The target was a thioredoxin-like fold domain-containing protein from Bacteria, and the sequence used may be one domain of it. The binder was a nanobody, numbered sequentially along the chain rather than by an antibody scheme. Every structure and every binding outcome described here came out of computation; none was measured.

Target sequence: MENIAWTIKMFILKRQPGPGGYTCCGPIGQTSEQIQDLQAAIESATGCQVEVYNVGRFGAEQPPRMVVDLMSTLGIKALPIVIMNDEAVSIGKVTPEPIIAAIKAKLAA

Starting nanobody: QVQLVESGGGLVQVGGSLRLSCVVSGSIDSNYDIGWYRQAPGKRREMVADISSSGRAEYAGSVKGRFTISRDNAKKTSYLQMNNVKPEDTGVYYCRLDGWNFYWGQGTQVTVSS

The two are predicted to dock like this:
């Protein structure tokens, strides 16, 4: 097995302060602290580099079609979406353990 | 490319104060959040404070009431005012710019001595 450090893309919605970060069903998205904790845990456990993208930020770039399609189907509960080699390996898991397990399973394949 | 440069770190006595600065350079509009993170030796990097593009701030529980984050969009600069510092505040302090991508600075060392 090659010892290649993979770049992983993690798409999130960063929680906005104030009312825009909440619905009648509770908060939406992840806080800066939650995003940092998740990124650090994944990088530490897998050795992979995690690139984080905030789908709530309108700018020069758009989310990949796969991310748009998943959000259209599942709503914001699809996030975080974790992509390796253009394949979604985790959808809607907000804790590091299932994400790490999915990444390690993909690396072993 | 976006670059972030932290400054203002150094040695500070317990109970003292220190002000950190983070200057953003490169081609980017002001539609970003910016935050301060810290890493002590042997520990993971943790969030300290975050300030949104509209100026709303959030803090880690361990620093609430002692640290204040601010930003000056005209100068593309964020400040972290650290008051009543404790030994556990020792570490390398990084700023992070949160746009579509997240960008890190190189860090500035803060050492709290008794």
């Amino acid at each position: 097995m090659e010892n290649i450090a993979w770049t992983i893309k993690m798409f999130i919605l960063k929680r906005q302060p104030g009312p825009g970060g909440y619905t009648c069903c509770g908060p939406i998205g992840q806080t800066s602290e939650q995003i940092q904790d998740l990124q650090a845990a994944i990088e530490s456990a897998t050795g992979c580099q995690v690139e984080v993208y905030n789908v709530g930020r309108f700018g020069a770039e758009q989310p990949p079609r796969m991310v748009v399609d998943l959000m259209s189907t599942l709503g914001i509960k699809a996030l975080p979406i974790v992509i390796m080699n253009d394949e979604a390996v985790s959808i809607g898991k907000v804790t590091p353990e299932p994400i790490i397990a999915a990444i390690k399973a993909k690396l072993a394949a | 490319q976006v670059q972030l440069v932290e400054s203002g770190g150094g040695l500070v006595q317990v109970g003292g104060s220190l002000r950190l600065s983070c200057v953003v350079s490169g081609s980017i509009d002001s539609n970003y959040d910016i935050g301060w993170y810290r890493q002590a030796p042997g520990k993971r990097r943790e969030m300290v404070a975050d300030i949104s593009s509209s100026g709303r701030a959030e803090y880690a529980g361990s620093v609430k009431g002692r640290f204040t984050i601010s930003r000056d969009n005209a100068k593309k600069t964020s400040y972290l005012q650290m008051n009543n510092v404790k030994p556990e505040d020792t570490g390398v302090y990084y700023c992070r710019l949160d746009g579509w991508n997240f960008y890190w600075g190189q860090g500035t060392q803060v050492t709290v001595s008794s």

In the modelled complex, all three CDRs and part of the framework met the target. In CDR1, Asn31 lay against target Arg57, and Asp33 formed salt bridges with target Lys14 and Arg57. In CDR2, Asp50 paired with Lys14 and hydrogen-bonded to Ser32, while Ser52 and Arg56 rested on Pro17. In CDR3, Trp100 sat among Phe11, Tyr53, Asn54, Val55 and Pro63, with Asn101 on Tyr53 and Phe102 against Ile35 and Val52. Framework residues Arg44, Arg45 and Met47 covered the target helix bearing Ser32, Glu33, Gln36, Ala40 and Ala41. This was the first parent sequence.

The first variant carried one CDR1 edit, Ser30Thr. It was best thought of as a neutral edit for predicted binding, and the parent sequence stayed in place. Neither Ser30 nor Thr30 made lasting contact with the target. The two side chains are both small and carry a hydroxyl, so a swap facing no partner plausibly had little to change. Small losses at Asn31 and Phe102 did not alter the call.

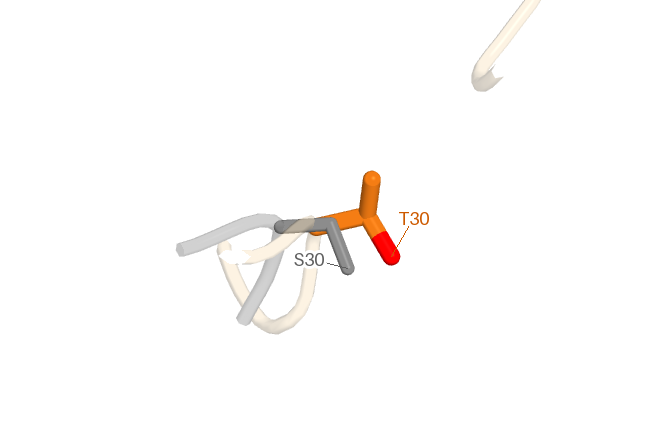
Close-up of Ser30Thr, old side chain gray and new one orange; no residue of the target, whose color is blue, is close enough to be drawn. Dashes in these pictures mark polar contacts in a single prediction; the text goes by what most predictions agree on, which may be fewer bonds.

The next variant combined Ser53Asp in CDR2 with Asp98Tyr and Asn101Ile in CDR3. Together they probably made no difference to binding, by prediction, and the parent sequence was kept. Asp53 gained a salt bridge with target Arg57, but Tyr98 gave up the one Asp98 had made with Lys14, settling against Lys14 and Ser32 instead. Ile101 stayed on Tyr53, as Asn101 had. One charge pair gained and one lost may have roughly cancelled.

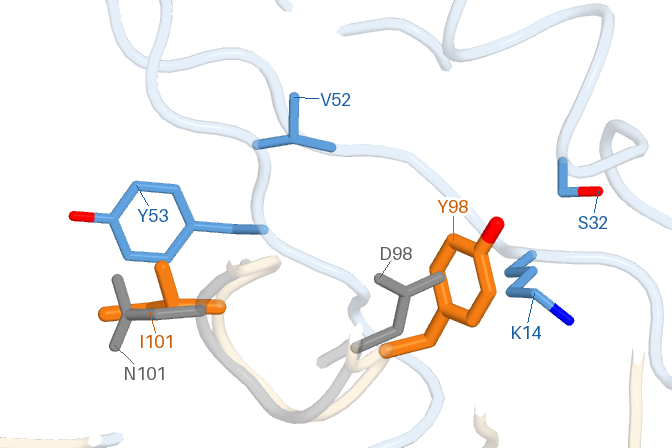
Close-up of Asp98Tyr and Asn101Ile, with target residues Lys14, Ser32, Val52 and Tyr53.

Ser30Thr then returned alongside Arg56Gly in CDR2 and Trp100Tyr in CDR3. Predicted affinity class for the trio: improved, by a large margin, and all three edits were carried into the new parent sequence. Tyr100 kept its backbone hydrogen bond with target Asn54 and its contacts with Tyr53 and Pro63; it left Phe11 and Val55 but reached Arg57. Gly56 gave up most of Arg56's contact with Pro17, while Asp33, Asp50 and Glu58 all moved onto that proline. Ser30Thr had been neutral alone, but Arg56Gly and Trp100Tyr were not separated. Removing the bulky arginine may have made room at Pro17.

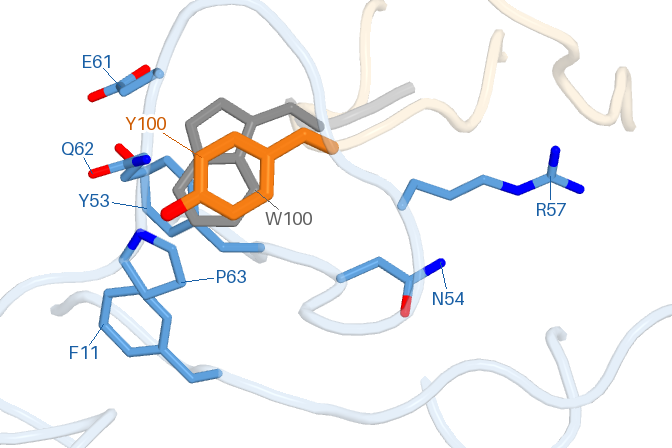
Close-up of Trp100Tyr, with target residues Phe11, Tyr53, Asn54, Arg57, Glu61, Gln62 and Pro63.

Three neighboring CDR3 edits followed: Gly99Asp, Asn101Gln and Phe102Asp. Introducing them was predicted to lower binding to the target sharply, so the parent sequence stood. Asp99 gained a salt bridge with target Arg57, but Asp33 lost its own to the same arginine. Gln101 remained on Tyr53. Phe102 had lain against Val52 and Asn54, and Asp102 made only faint contact there. A small charged side chain is a poor substitute for an aromatic ring beside valine, which may account for part of the drop.

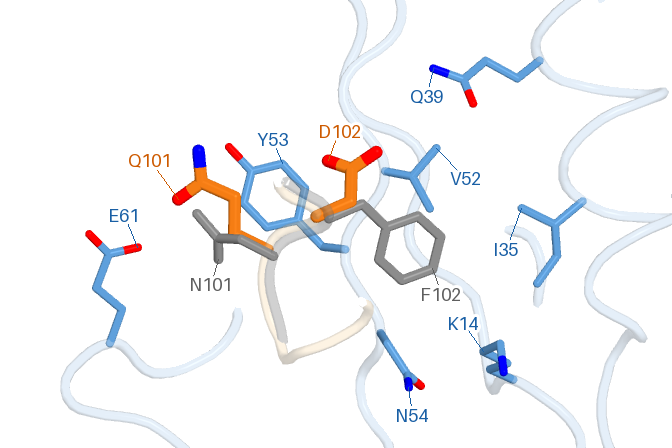
Close-up of Asn101Gln and Phe102Asp, with target residues Lys14, Ile35, Gln39, Val52, Tyr53, Asn54 and Glu61.

A single CDR1 edit came next, Asn31Asp. The predicted verdict was improved binding, a plain gain, and Asp31 joined the parent sequence. Asn31 had reached target Arg57 only through a backbone hydrogen bond; Asp31 formed a salt bridge with it. Exchanging a neutral side chain for a negative one opposite a positive arginine is the likely reason, and with no other edit present the gain belongs to this position. Nearby, Asp29 hydrogen-bonded to the backbone of Ala60, and Tyr100 to that of Gln62.

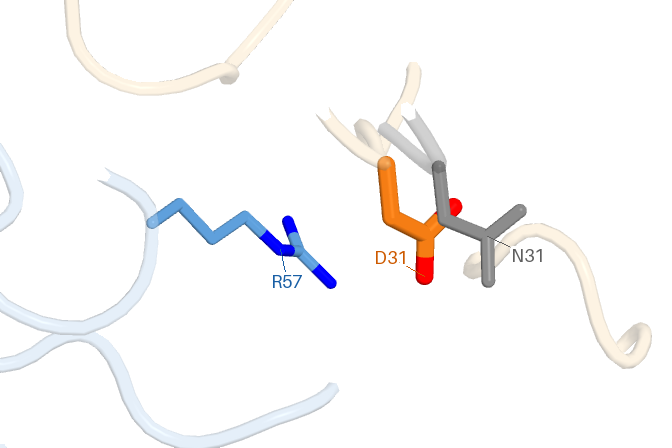
Close-up of Asn31Asp, with target residue Arg57.

Ile34Met in CDR1 was then paired with Asn101Lys in CDR3. Think of the pair as an upgrade to predicted binding, again a plain one; both edits were carried forward. Residue 34 made no lasting contact with the target before or after. Lys101 kept Asn101's place on target Tyr53 and added a salt bridge with Glu51, an attraction that asparagine could not supply. That makes Asn101Lys the likelier contributor, though the two edits were never tested apart.

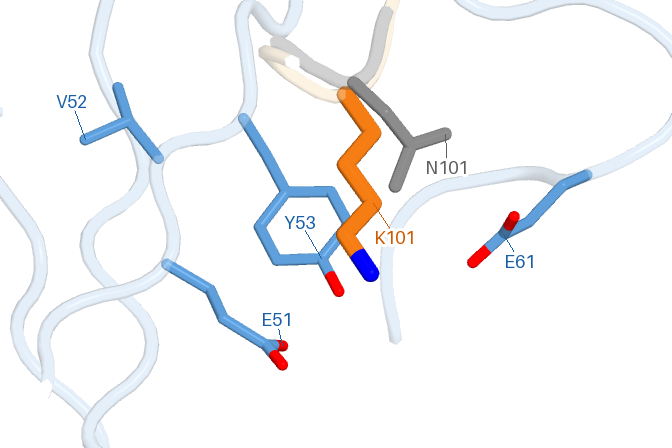
Close-up of Asn101Lys, with target residues Glu51, Val52, Tyr53 and Glu61.

The following variant changed Asp31Thr and Asp33Asn in CDR1 and Tyr100Asp in CDR3. The set probably impaired binding, with a large predicted loss, and the parent sequence was unchanged. Thr31 and Asn33 replaced salt bridges with hydrogen bonds, to Arg57 and to Gln16 and Arg57 respectively. Asp100 kept the backbone bond with Asn54 but lost most of Tyr100's broad contact and sat near Glu61, which is also negative. Lost charge pairs and a lost ring all point the same way, so the blame cannot be divided.

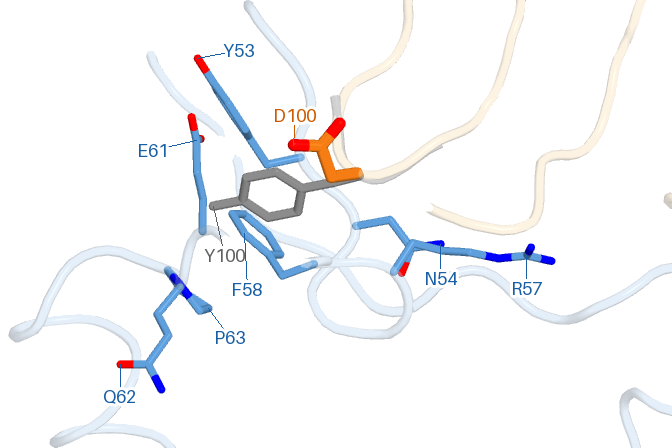
Close-up of Tyr100Asp, with target residues Tyr53, Asn54, Arg57, Phe58, Glu61, Gln62 and Pro63.

Two CDR3 edits, Gly99Arg and Phe102Asn, made up the next variant. Predicted affinity class: compromised, a plain loss, and neither edit was kept. Arg99 came close to target Arg57, where two positive charges would repel. Asn102 lost both Phe102's backbone bonding with Val52 and its contact with Asn54, leaving only a light touch on Val52. Either change could have contributed.

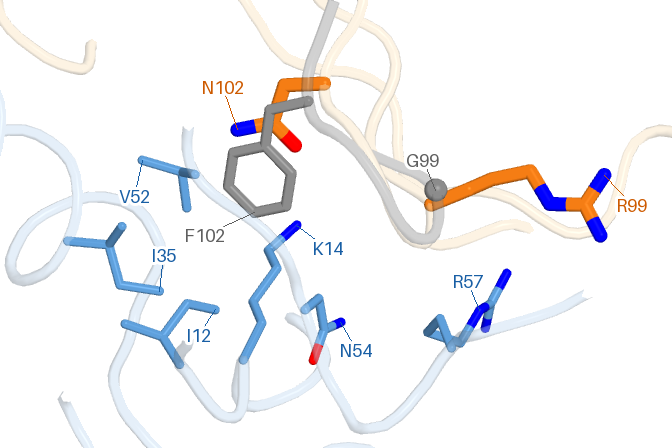
Close-up of Gly99Arg and Phe102Asn, with target residues Ile12, Lys14, Ile35, Val52, Asn54 and Arg57.

One edit per CDR followed: Asp33Gly, Ser52Leu and Tyr100Leu. Introducing them together was predicted to lower binding severely, and the parent sequence held. Gly33 had no side chain with which to replace Asp33's salt bridges to target Lys14 and Arg57. Leu52 stayed on Pro17 but left Gln16. Leu100 retained the backbone bond with Asn54 and contact with Arg57 and Phe58, losing Tyr53, Glu61, Gln62 and Pro63. The missing negative charge at 33 probably mattered, but the variant does not isolate it.

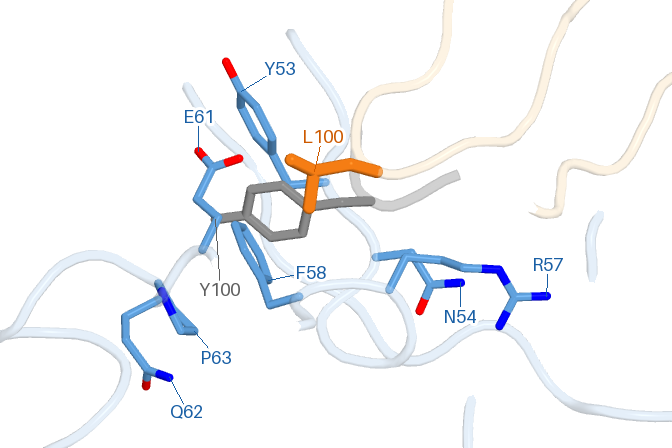
Close-up of Tyr100Leu, with target residues Tyr53, Asn54, Arg57, Phe58, Glu61, Gln62 and Pro63.

Asp29Tyr in CDR1 was tried with Lys101Arg and Phe102Arg in CDR3. The predicted verdict was reduced binding, plainly so, and the parent sequence remained. Tyr29 lost Asp29's hydrogen bond to the backbone of target Ala60. Arg101 kept a positive charge but paired with Glu61 instead of Glu51. Arg102 bonded to Gln39 and still touched Val52, without Phe102's backbone bonding there. Trading an aromatic ring for a charged chain beside valine may have been part of the cost.

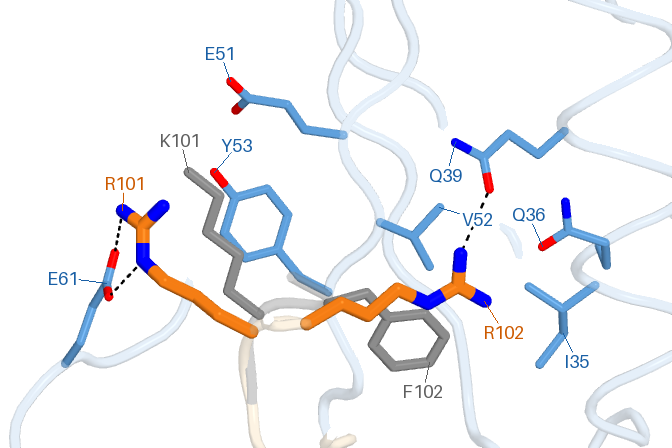
Close-up of Lys101Arg and Phe102Arg, with target residues Ile35, Gln36, Gln39, Glu51, Val52, Tyr53 and Glu61.

Tyrosines then entered at Asp31Tyr and Asp50Tyr, with Gly99Asn in CDR3. Think of this set as a steep downgrade to predicted binding; nothing was carried forward. Asp31 had paired with target Arg57, and Asp50 with Lys14 while also bonding to Ser32. The model of the variant was too uncertain for its new contacts to be read. Losing two negative charges opposite positive residues would fit the result, but the contacts themselves cannot confirm it.

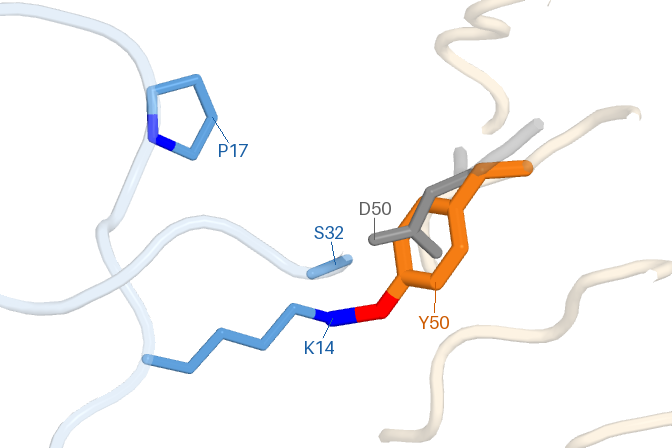
Close-up of Asp50Tyr, with target residues Lys14, Pro17 and Ser32.

Ser52Arg in CDR2 was combined with Tyr100Pro in CDR3. The pair probably impaired binding, a plain predicted loss, and the parent sequence stayed. Arg52 bonded to the backbone of target Arg15 but brought its positive charge near Lys14. Pro100 kept the backbone bond with Asn54 and contact with Arg57 and Phe58, while the rest of Tyr100's contacts disappeared. Proline lacks both the ring and the hydroxyl of tyrosine, a plausible part of the loss.

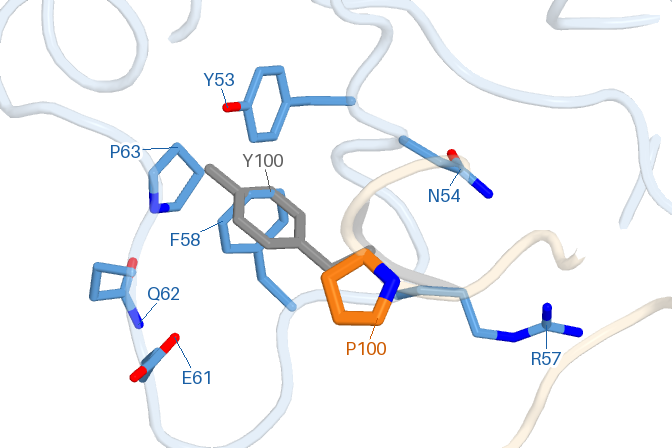
Close-up of Tyr100Pro, with target residues Tyr53, Asn54, Arg57, Phe58, Glu61, Gln62 and Pro63.

Asp31Glu and Asp50Tyr came next. Predicted affinity class: compromised, and heavily; the parent sequence was retained. Glu31 kept the negative charge, yet its longer side chain made only slight contact with target Arg57, and the salt bridge was gone. Tyr50 lay against Lys14 and Ser32 but could offer no charge to the lysine. Both positions thus lost a charge pair, and their shares of the drop remain unknown.

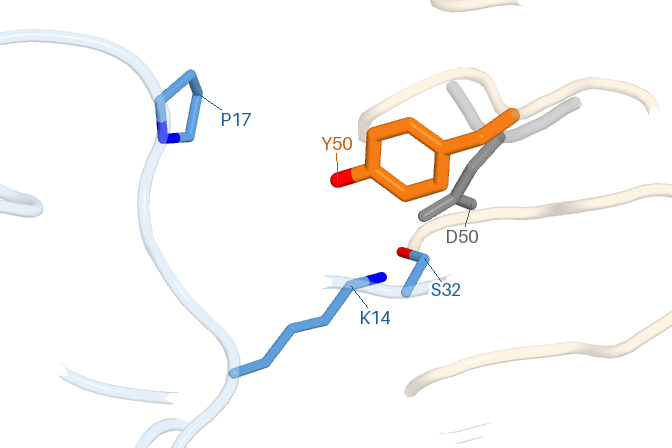
Close-up of Asp50Tyr, with target residues Lys14, Pro17 and Ser32.

Asp50Pro in CDR2 then accompanied Gly99Phe in CDR3. Introducing both was predicted to lower binding, a plain loss, so neither was adopted. Pro50 still rested on target Pro17 and Ser32, but the Lys14 salt bridge and the Ser32 hydrogen bond were lost. Phe99 gained contact with Arg57 and Gly59, while Asp33 lost its salt bridge with Arg57. Proline's lack of charge opposite Lys14 is a reasonable partial explanation.

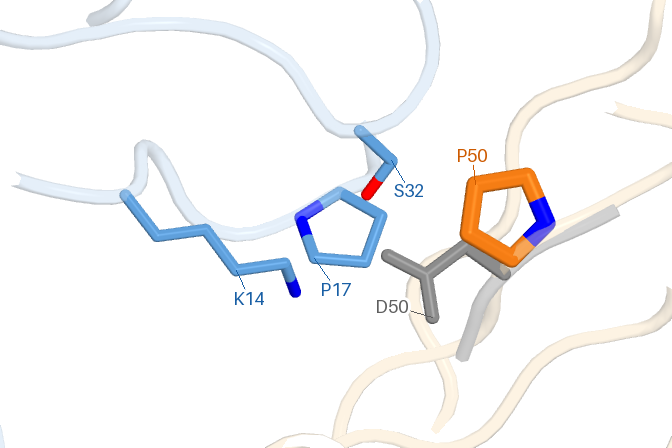
Close-up of Asp50Pro, with target residues Lys14, Pro17 and Ser32.

The next variant held Thr30Tyr, Glu58Arg and Tyr100Arg. The predicted verdict was strongly reduced binding, and the parent sequence stood. Tyr30 made only passing contact with target Arg57. Arg58 paired with Glu33 but gave up Glu58's contacts with Pro17 and Ser32. Arg100 paired with Glu61 yet kept little of Tyr100's wider contact. The whole binder also shifted on the target, so no single contact explains the loss; two new salt bridges evidently did not make up for it.

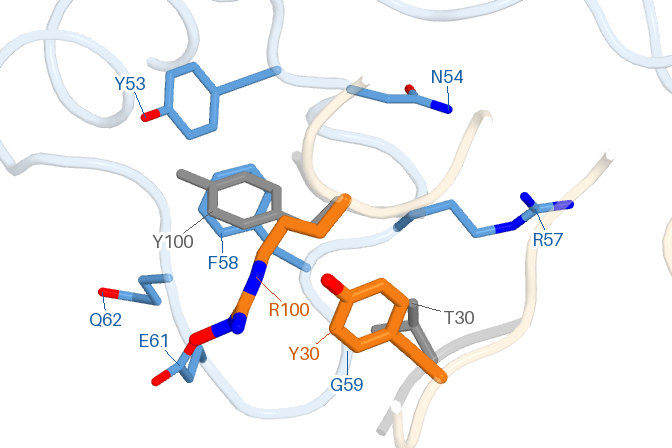
Close-up of Thr30Tyr and Tyr100Arg, with target residues Tyr53, Asn54, Arg57, Phe58, Gly59, Glu61 and Gln62.

Gly56Trp and Glu58Gln in CDR2 were joined by Tyr100Leu in CDR3. Think of the three as a severe downgrade to predicted binding; none was kept. Trp56 spread over target Pro17, Gly18 and Pro19, where Gly56 had made little contact. Gln58 stayed on Pro17 but lost the bond to Ser32. Leu100 again kept only the Asn54 backbone bond and contact with Arg57 and Phe58. The bulk at 56 may have disturbed its surroundings, since Asp33 left Pro17.

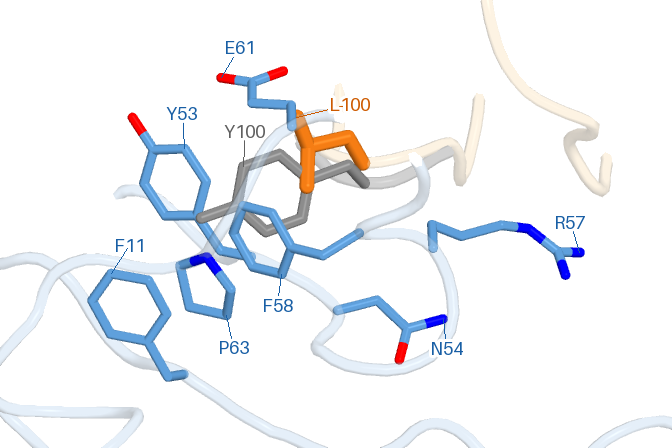
Close-up of Tyr100Leu, with target residues Phe11, Tyr53, Asn54, Arg57, Phe58, Glu61 and Pro63.

Tyr32His in CDR1 was paired with Asp50Ile in CDR2. The two probably impaired binding, with a large predicted loss, and the parent sequence was kept. His32, like Tyr32, made only marginal contact with target Arg57. Ile50 stayed against Pro17 and Ser32 but lost the salt bridge with Lys14 and the bond to Ser32. A greasy side chain cannot answer the lysine's charge, which makes Asp50Ile the likelier cause, though not a proven one.

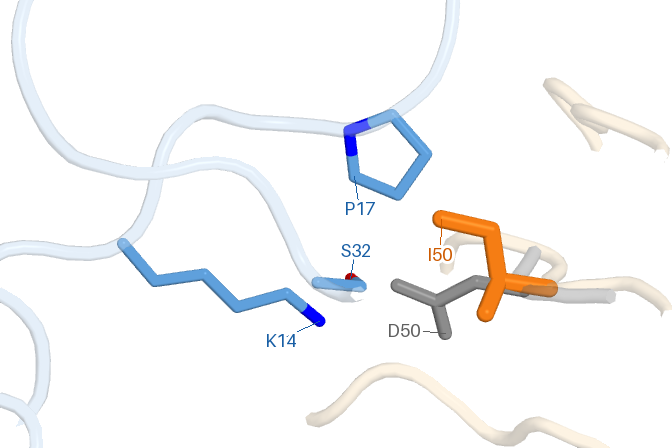
Close-up of Asp50Ile, with target residues Lys14, Pro17 and Ser32.

Asp29Lys, Tyr32Arg and Ser52Ala were then made together. Predicted affinity class: compromised, a plain loss, and the parent sequence remained as it was. Lys29 lost Asp29's bond to the backbone of target Ala60. Arg32 lay against Arg57, positive beside positive, and Asp33 lost its salt bridge there. Ala52 kept Ser52's contacts with Gln16 and Pro17. Added positive charge near Arg57 is the plausible culprit.

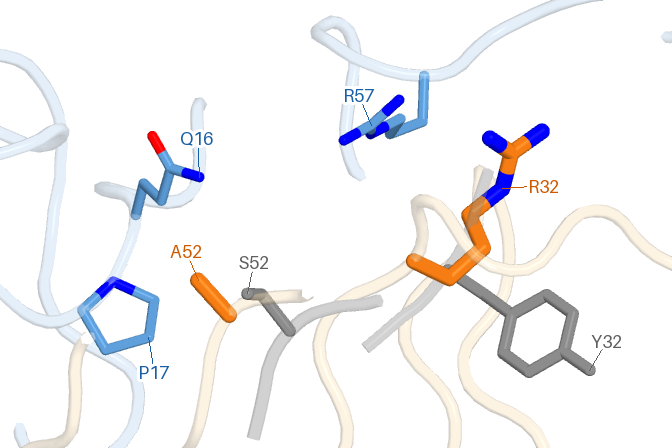
Close-up of Tyr32Arg and Ser52Ala, with target residues Gln16, Pro17 and Arg57.

The best design overall was therefore the parent sequence reached with Ile34Met and Asn101Lys. It differed from the start by Ser30Thr, Asn31Asp, Ile34Met, Arg56Gly, Trp100Tyr and Asn101Lys, and was predicted to bind far better.

Final nanobody: QVQLVESGGGLVQVGGSLRLSCVVSGSIDTDYDMGWYRQAPGKRREMVADISSSGGAEYAGSVKGRFTISRDNAKKTSYLQMNNVKPEDTGVYYCRLDGYKFYWGQGTQVTVSS

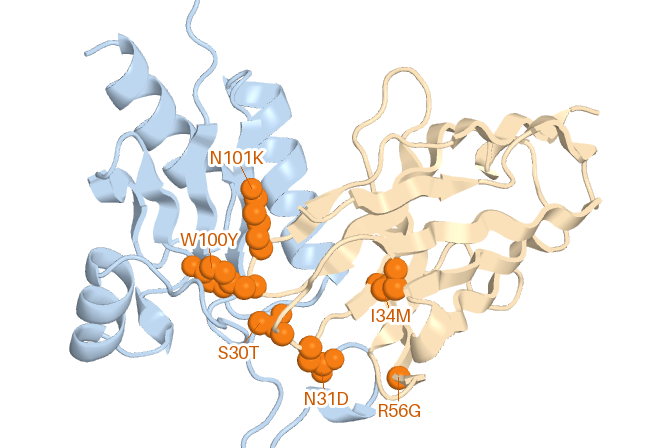
The whole final complex, target pale blue and binder pale orange, with the side chains that differ from the start shown as orange spheres.

What this target wanted, as far as the predictions showed, was negative charge facing its Lys14 and Arg57. They favor aspartate at binder position 31, the clearest lesson because that edit was tested alone; threonine, tyrosine and even glutamate there all appeared in weaker variants. They also favor keeping Asp33 and Asp50, since every variant that replaced either one fell, though always with other edits present.

In CDR3, the predictions favor tyrosine at 100, where its ring and hydroxyl met a broad patch from Tyr53 to Pro63. Aspartate, leucine, proline and arginine all kept the backbone bond with Asn54, yet every variant carrying them lost ground. An aromatic phenylalanine at 102, beside Val52, is likewise favored over aspartate, asparagine or arginine. Lysine at 101 suits Glu51, although its gain came together with Ile34Met.

Around Pro17, the predictions favor glycine at 56 and glutamate at 58, with less certainty because those edits were always combined. What to avoid is extra positive charge near Lys14 or Arg57, and the assumption that a new salt bridge will repay the loss of well-placed contacts. Glycine at 99 is also best left alone: all four replacements sat in weaker variants, though none was tested by itself.